# Editing a minibinder against peptide deformylase 2

The binder covers a broad surface of peptide deformylase 2 from Pseudomonadota, running from a proline-rich loop near the N-terminus, across several strands, to the edge of a helix. The 94-residue minibinder meets this surface mainly with its first helix, the long loop that follows, and its fourth helix.

Target sequence: MIRNILKMGDERLLRIAPPVPAEMFGSSELETLIADMFETMHSVGGVGLAAPQIGIDLQLVIFGFERSERYPQAEAVPQTILLNPLITPLHPGVEEGWEGCLSVPGLRGMVDRYQSIRYEGFDPDGQPIERIAHGFHARVVQHECDHLIGRLYPSRITDFSKFGFMDVMFPDMDPNADE

Starting binder: RRRRLTKEEIAARSRELQLRPLLQQGAAIFGETDDPWAHPVPRDPAEVRRRLDRLKGKPDDSPRARAFREAVDIVSAGGDDVEAVLILRDGLAQ

The predicted pose of the binder on its target:
């Protein structure tokens, strides 16, 4: 089922989400929620989605793609379901990059993210996940996990000359790519 | 390698993982960083516990500082990490 995506201004996007409780792992309830999240994300061409963005107050993110219309130059990111995550930067180096968000429609902004991270957590069956990610993969994980601590990407912008409407700043792009 | 965990093991590991994000949140609460993800978090559990104890000991009696101490105490005692994070969230909203 496609879920309603909350937009910036909704206070539910500003909350710290609780962890997914252990009892929920492997449940049909969790399985249905994850399926709805993927259907919702794919229906709008997103590369990631966090449960708070559909009004579900849980530390749960999904992400991944082979190719993206939103980010046509980005390397593939493995399809992932990540529960109860922890992010650790591997070094202080940051890389700027354009970001858009399904909760901030029609806009793009330049955001610094850590170039290299370790991320940890669980899959839906309770198997541990630990990966090293760089570049765009690291950016996607950091972006999605920010939703779990109530942060939207505009709060991280330092140069507001690089923030605006996609149809103005990127006039040759498909106007539906950001939705 | 794929390995199945019991519900008890998932709960214990989730609580252990939550001590490290709690350290990152605490560092932001007490003004050591603007960005919790930027706070260096050690892999050594004993070092994480030492740093949490240092933050808990700071002379700050704000609602967010009290919520932090309570959340850390719950998780450190093997308590409910969902409850702990909701307590922290309520304190941060003050």
């Amino acid at each position: 089922m496609i879920r309603n995506i909350l937009k910036m201004g909704d206070e539910r996007l500003l909350r710290i989400a609780p962890p997914v409780p252990a009892e929920m792992f492997g449940s049909s309830e969790l399985e249905t929620l994850i399926a709805d999240m993927f259907e919702t994300m794919h229906s709008v061409g997103g590369v990631g989605l966090a449960a708070p963005q559909i009004g579900i107050d849980l530390q749960l993110v999904i992400f991944g793609f082979e190719r993206s219309e939103r980010y046509p130059q980005a390397e593939a990111v493995p399809q992932t379901i990540l529960l109860n995550p922890l992010i650790t930067p591997l070094h202080p180096g940051v890389e700027e990059g354009w970001e858009g968000c399904l909760s901030v429609p029609g806009l793009r902004g330049m955001v610094d993210r850590y170039q290299s991270i370790r991320y940890e957590g669980f899959d839906p069956d309770g198997q541990p996940i630990e990966r090293i990610a760089h570049g765009f993969h690291a950016r996607v994980v950091q972006h999605e996990c920010d939703h779990l601590i109530g942060r939207l990407y505009p709060s991280r912008i330092t140069d507001f000359s690089k923030f605006g409407f996609m149809d103005v700043m990127f006039p040759d792009m498909d106007p539906n790519a950001d939705e | 390698r794929r390995r199945r965990l019991t519900k008890e093991e998932i709960a214990a590991r989730s609580r252990e993982l939550q001590l490290r994000p709690l350290l990152q949140q605490g560092a932001a609460i007490f003004g050591e960083t603007d960005d919790p993800w930027a706070h260096p978090v050690p892999r050594d559990p004993a070092e994480v516990r030492r740093r949490l104890d240092r933050l808990k000991g700071k002379p700050d009696d704000s609602p967010r500082a009290r919520a932090f101490r309570e959340a850390v105490d719950i998780v450190s005692a093997g308590g409910d990490d969902v409850e702990a994070v909701l307590i922290l969230r309520d304190g941060l909203a003050q």

All structures here are computed, and every verdict on binding comes from a prediction about the interface, with nothing measured. Each variant is built on the best design so far, called the incumbent, and compared with it. Edits always name binder residues.

## Helices 1 and 4 against the target's loop and strands

S14Q changes a helix 1 serine that hydrogen-bonds to target N84. Modelled in complex with the target, the variant is seemingly a much weaker binder. The glutamine reaches the target's V20 backbone and F122 but gives up N84, and binder Q18 loses target P19 and Q59. The new contacts probably do not repay this disturbed polar network.

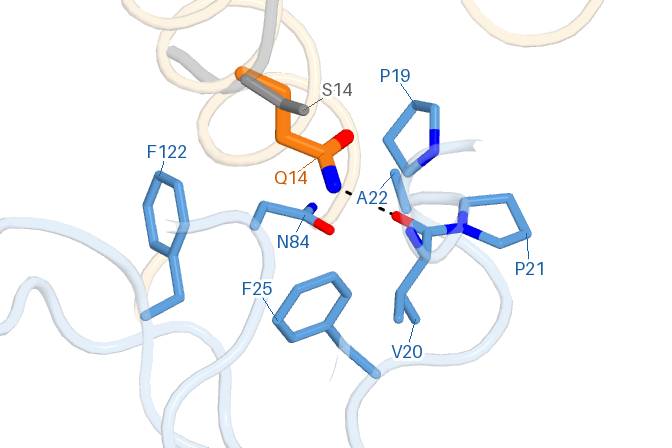
S14Q near target V20, N84 and F122, with the old side chain gray, the new one orange and target residues blue. The close-ups each come from a single predicted structure, whose polar contacts are dashed; the description keeps to bonds found in a majority of the models.

L17V shortens a helix 1 leucine that rests against target L86 and F122. Here, predicted binding gets far worse. No reliable bound arrangement emerges, so there are no new contacts to read. Valine may be too short to reach this hydrophobic patch.

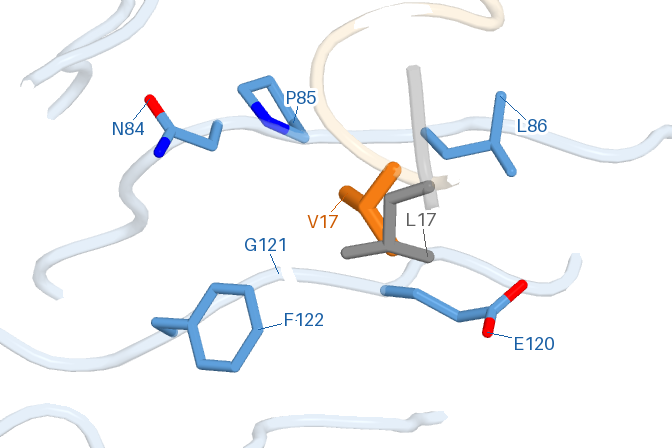
L17V beside target L86, E120 and F122.

L86F edits the binder's own L86, in helix 4, which touches target P18. With this edit, the modelled interaction is undermined. The phenylalanine finds no lasting partner, and binder Q18 loses its hydrogen bond to target Q59. Losing the proline contact is a plausible cause, since a larger hydrophobic group helps only if it meets the target.

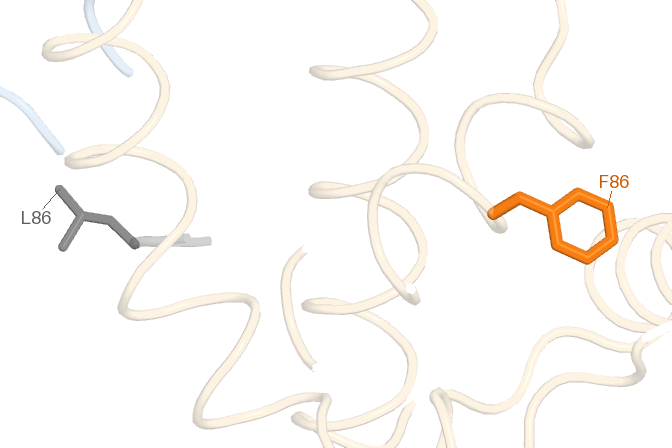
L86F, with the old binder laid onto the new pose and no target residue close enough to draw.

L17I puts an isomer in place of the leucine lying on target L86 and F122. The predicted result is parity with the incumbent, which stays. Isoleucine keeps F122, although it lets go of target L86 and binder L5 leaves target P128. It branches like valine but has an extra carbon, which suggests that reach matters more here than branching.

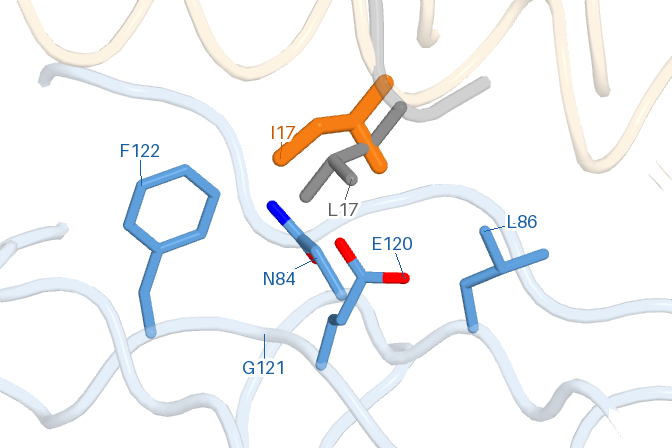
L17I near target L86 and F122.

K7H, L17Q and V82T come together. Binder K7, in helix 1, hydrogen-bonds to the target's F25 backbone, L17 covers target L86 and F122, and V82, in helix 4, sits against target P19 and P21. In the model, this variant is seemingly a far weaker binder. H7 keeps the backbone bond and adds target A22 and E23, but Q17 only grazes F122, and T82 only brushes P18 and P19. Polar groups at formerly hydrophobic contacts are likely culprits, though the blame cannot be divided.

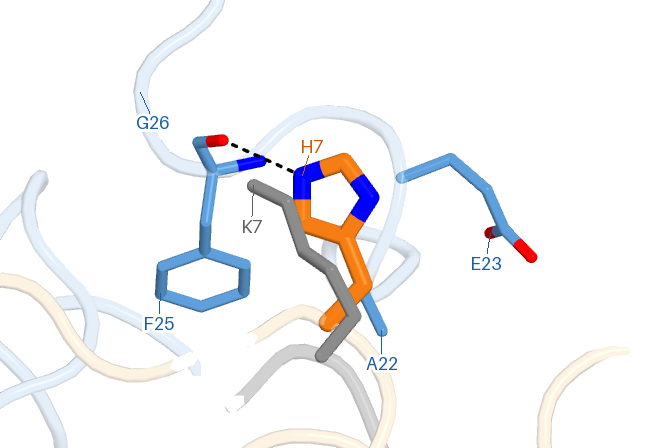
K7H, one of this variant's edits, near target A22, E23 and F25.

V85T replaces a helix 4 valine that lies against target P18 and P19. When it comes to this edit, predicted binding gets better, and the variant becomes the incumbent. Threonine keeps both prolines and adds target I16. Elsewhere, binder L88 reaches target I16, V82 reaches P18, and A38 reaches Y114. Threonine has nearly valine's shape, with a hydroxyl replacing a methyl. No new hydrogen bond appears, so the gain may come from closer seating against the target's loop.

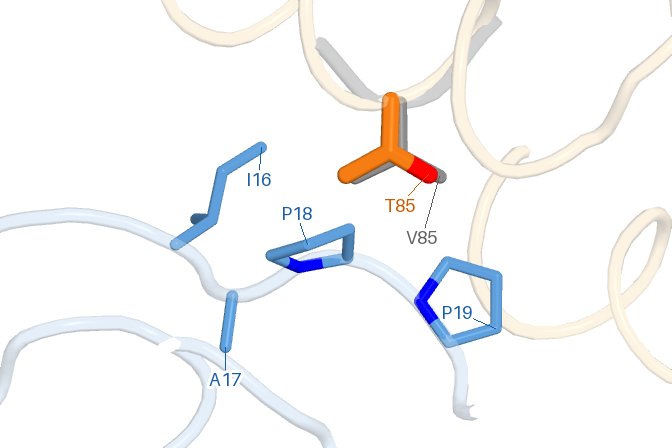
V85T against target I16, P18 and P19.

## The long loop and its flanking helices

The next variant combines K7P, Q18L and W37P. Binder K7 bonds to the target's F25 backbone, and Q18, also in helix 1, touches P19 and bonds to Q59. W37, in the long loop, lies against target I87, C145 and I149 and hydrogen-bonds to D146. Due to these edits, the computed interaction is severely undermined, and the binder cannot be placed with confidence. Prolines constrain the backbone, leucine has no polar group, and a large ring is gone. Any of these could contribute.

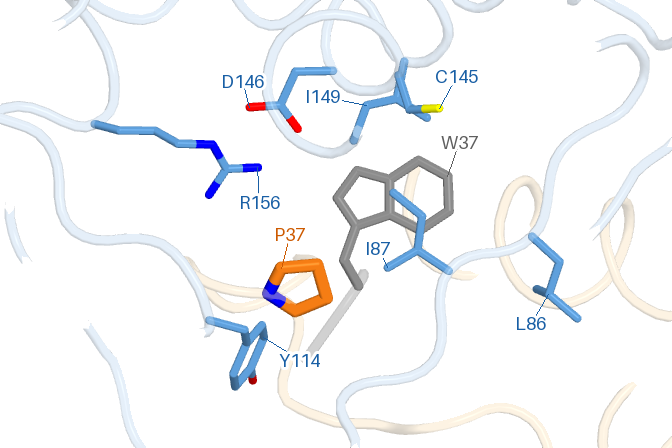
W37P, one of this variant's edits, with target I87, C145, D146 and I149.

D81E lengthens a helix 4 aspartate that touches target P19. Predicted binding shows a loss relative to the incumbent. Glutamate still touches P19, but binder L86 leaves target P18 and binder P36 leaves I149. With the charge unchanged, the extra length may nudge the binder out of place.

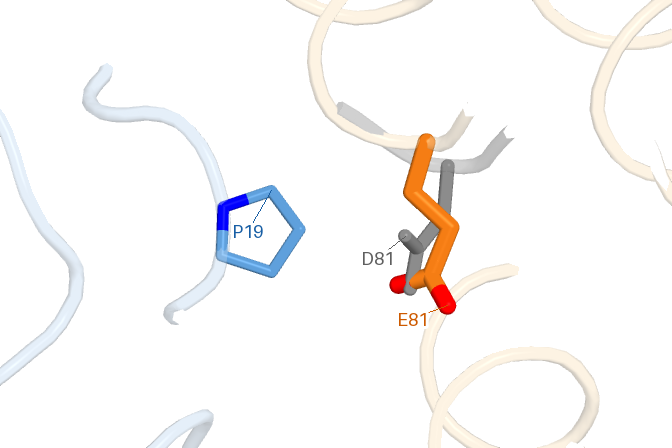
D81E next to target P19.

R13H exchanges a helix 1 arginine that leans on target F122. The modelled variant is seemingly a weaker binder. Histidine still meets F122, yet binder S14 and Q18 lose their hydrogen bonds to target N84 and Q59, and binder L86 slips off P18. Arginine's long, flexible chain may reach the ring while letting its neighbours stay seated.

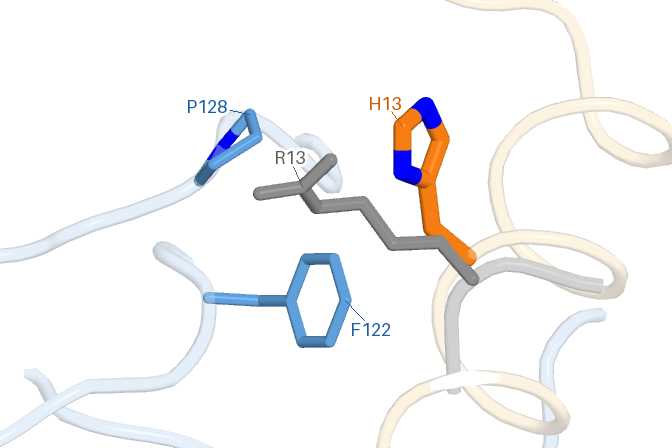
R13H near target F122 and P128.

A38I enlarges the long-loop alanine that touches target Y114. Predicted binding gets worse. The packing gives way to a hydrogen bond from the binder's backbone to Y114. Meanwhile binder D34 loses its backbone bond to target R151, P36 loses I149, and L88 loses I16. The bulky, branched side chain probably forces the loop to rearrange.

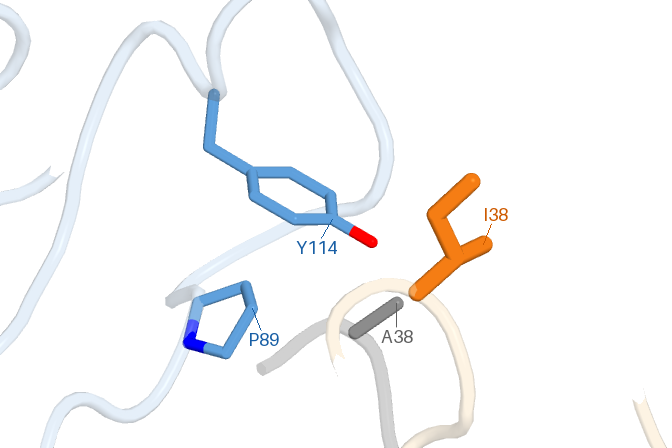
A38I beside target P89 and Y114.

L17F brings a ring to the helix 1 position that, in this incumbent, touches target L86. The modelled interaction is essentially undisturbed in strength, and the incumbent stays. Phenylalanine spreads across target P85, L86, E120 and F122, but binder S14 and Q18 lose their hydrogen bonds and V82 leaves target P18. Gains and losses seem to cancel, so the patch apparently accepts a larger hydrophobic residue without rewarding it.

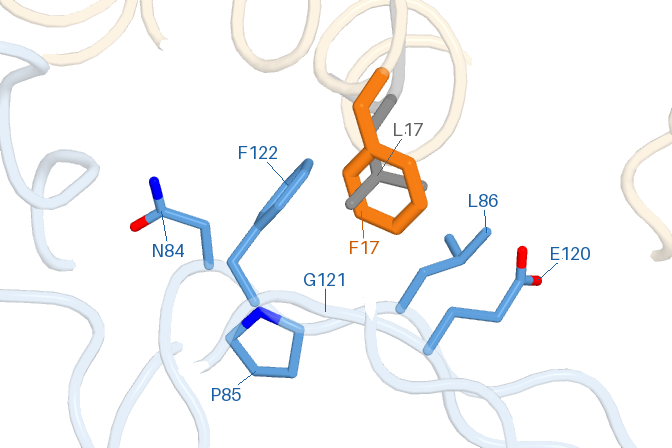
L17F over target P85, L86, E120 and F122.

R4Y, V41A and R89W are made at once. Binder R4, near the N-terminus, forms a salt bridge with target D125, while V41, in the long loop, has no regular partner. R89, in helix 4, pairs with target D57, bonds to the I16 backbone and lies against I16 and the like-charged R15. The prediction is a large loss relative to the incumbent, with no dependable bound structure. Removing the salt bridges is a reasonable explanation, but no edit is tested alone.

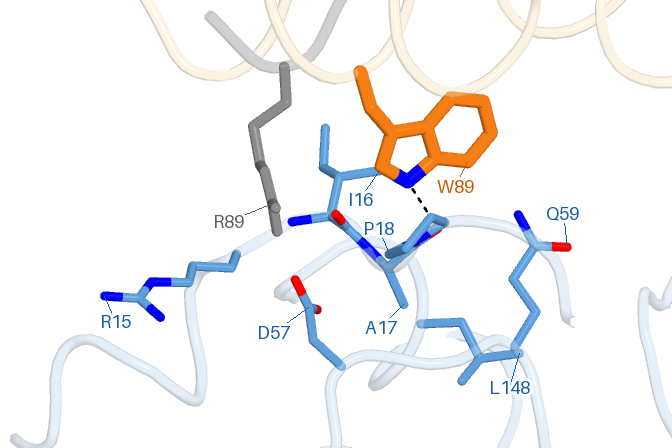
R89W, one of this variant's edits, near target R15, I16 and D57.

R20L swaps out a helix 1 arginine that rests on target L86. In the modelled complex, the variant is seemingly a weaker binder. Leucine keeps that contact, so the contacts do not explain the decline. R20 pairs with target E120 in the starting design, however, and its charge may still be useful nearby.

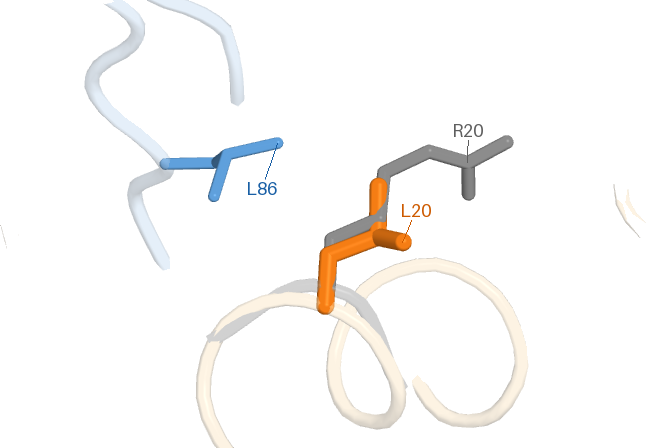
R20L beside target L86.

P36E replaces a long-loop proline that touches target I149. For this edit, predicted binding gets worse. The binder shifts, and the glutamate merely skims target Y114. Helix 1 picks up contacts with target A22 and E120, but binder Q18 loses P19, and Q24 and D34 lose their hydrogen bonds to I87 and R151. Proline's rigidity and nonpolar ring probably help hold the loop in position.

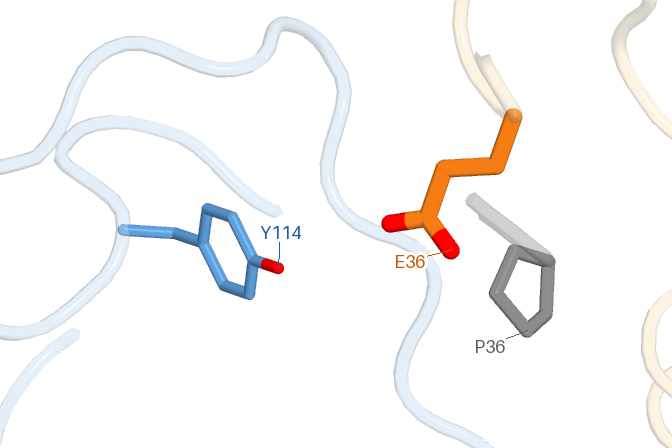
P36E near target Y114, with the old binder laid onto the new pose.

## Contacts near target F25, C145 and F122

K7V removes the helix 1 lysine that bonds to the target's F25 backbone. The computed interaction is about as strong as before, so the edit is not kept. Valine lies against target A22 and E23 instead, while binder L5 gains G126 and W37 gains target L86. The lysine's hydrogen bond appears replaceable by modest packing.

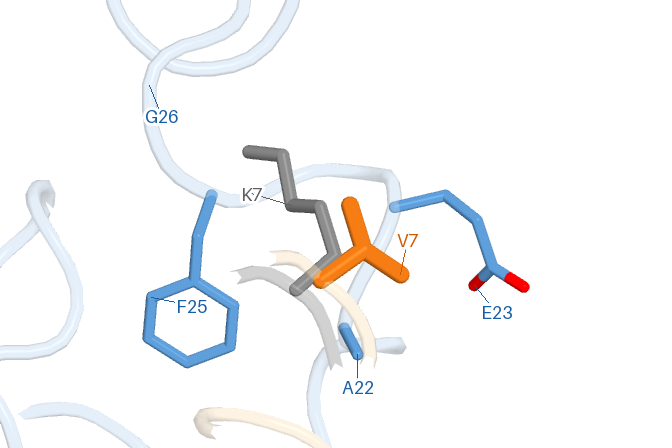
K7V near target A22, E23 and F25.

W37M changes the long-loop tryptophan that contacts target I87, C145 and I149 and bonds to D146. The predicted result is a gain over the incumbent, and the edit is carried forward alongside V85T. Methionine lies against target I87, Q142, C145 and D146. It gives up I149 and the hydrogen bond, and binder D34, P36 and V82 each lose a contact. A flexible hydrophobic chain may fit between strand and helix better than a rigid ring, though the contacts alone do not account for the gain.

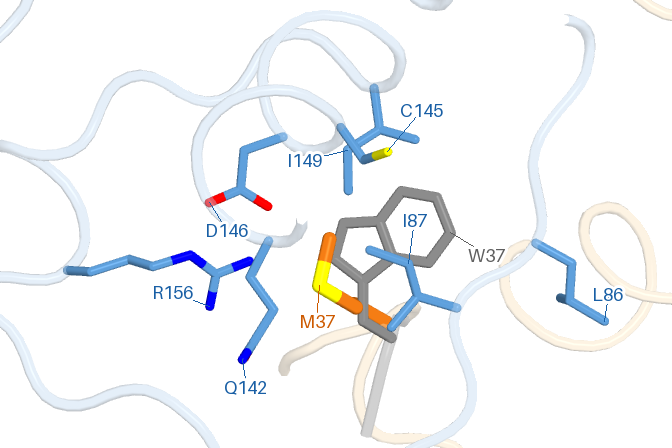
W37M among target I87, Q142, C145 and D146.

S14H, P21F and L86Y arrive together. In helix 1, binder S14 bonds to target N84 and touches F122, and binder P21 touches target L86. In helix 4, binder L86 has target P18 as its partner. Modelled with the target, this variant is seemingly a stronger binder, and it becomes the incumbent. H14 keeps N84 and F122 while adding F25 and a hydrogen bond to the V20 backbone. F21 reaches target I16 and I149, and Y86 rests on P18. Binder K7 loses its F25 bond, while R4 and L5 gain Q127.

Unlike the earlier glutamine, histidine adds contacts without surrendering N84, and tyrosine holds the proline that phenylalanine missed. Removing a proline may also steady helix 1. All of these could help, but none can be credited separately.

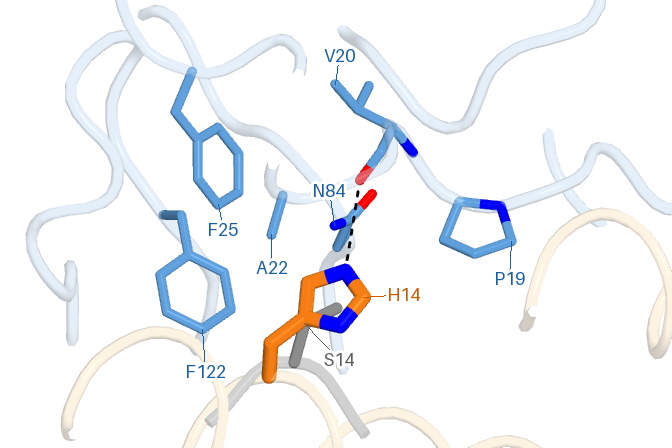
S14H, one of this variant's edits, near target V20, F25, N84 and F122.

## Helix 2

G57A adds a methyl group to a helix 2 glycine with no persistent target contact. Predicted binding stays about where it was, and the incumbent is retained. Alanine makes no lasting contact either, which probably explains the indifference.

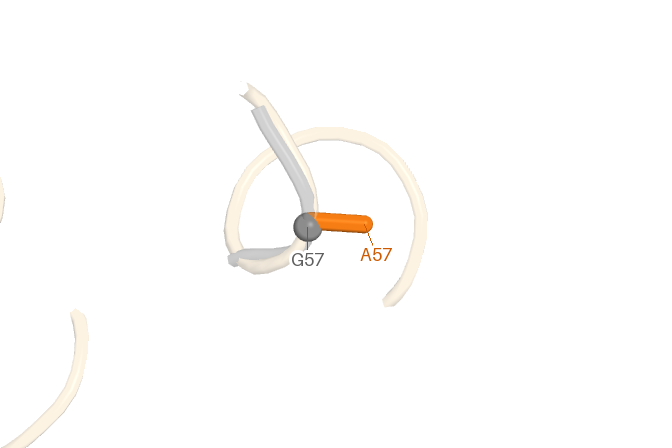
G57A, with no target residue close enough to draw.

## What this target wants from a binder

The best design carries S14H, P21F, W37M, V85T and L86Y. Its modelled interface is confident, and it is predicted to bind far better than the starting design.

Final binder: RRRRLTKEEIAARHRELQLRFLLQQGAAIFGETDDPMAHPVPRDPAEVRRRLDRLKGKPDDSPRARAFREAVDIVSAGGDDVEATYILRDGLAQ

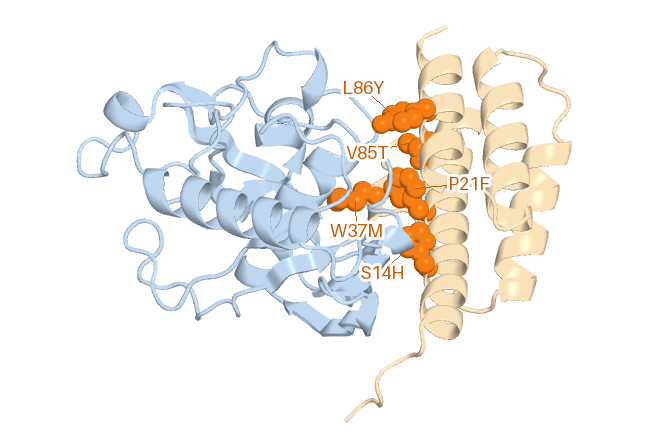
The final complex, with the target pale blue, the binder pale orange and side chains that differ from the start as orange spheres.

Over target L86 and F122, the predictions favor a hydrophobic residue at least the size of leucine at binder position 17, flanked by arginines at 13 and 20. As a set, they favor histidine at 14 to combine packing with the N84 hydrogen bond, phenylalanine at 21 to span target I16 and I149, and tyrosine at 86 on target P18.

Along the target's proline-rich loop, they favor compact side chains, with aspartate at binder position 81 and threonine at 85. Binder V82 and R89, which pairs with target D57, look worth keeping, although they are changed only in combinations. In the binder's long loop, the preference is for proline at 36, flexible methionine at 37 against target I87 and C145, and a small alanine at 38 beside Y114. Positions 7 and 57 appear more forgiving.

The predictions argue against shrinking position 17, and probably against making it polar. They also disfavor glutamine at 14, phenylalanine at 86 on its own, bulk at 38, and glutamate at 36 or 81. Several of these edits displace contacts elsewhere, so judge each side chain by what happens to the whole modelled interface.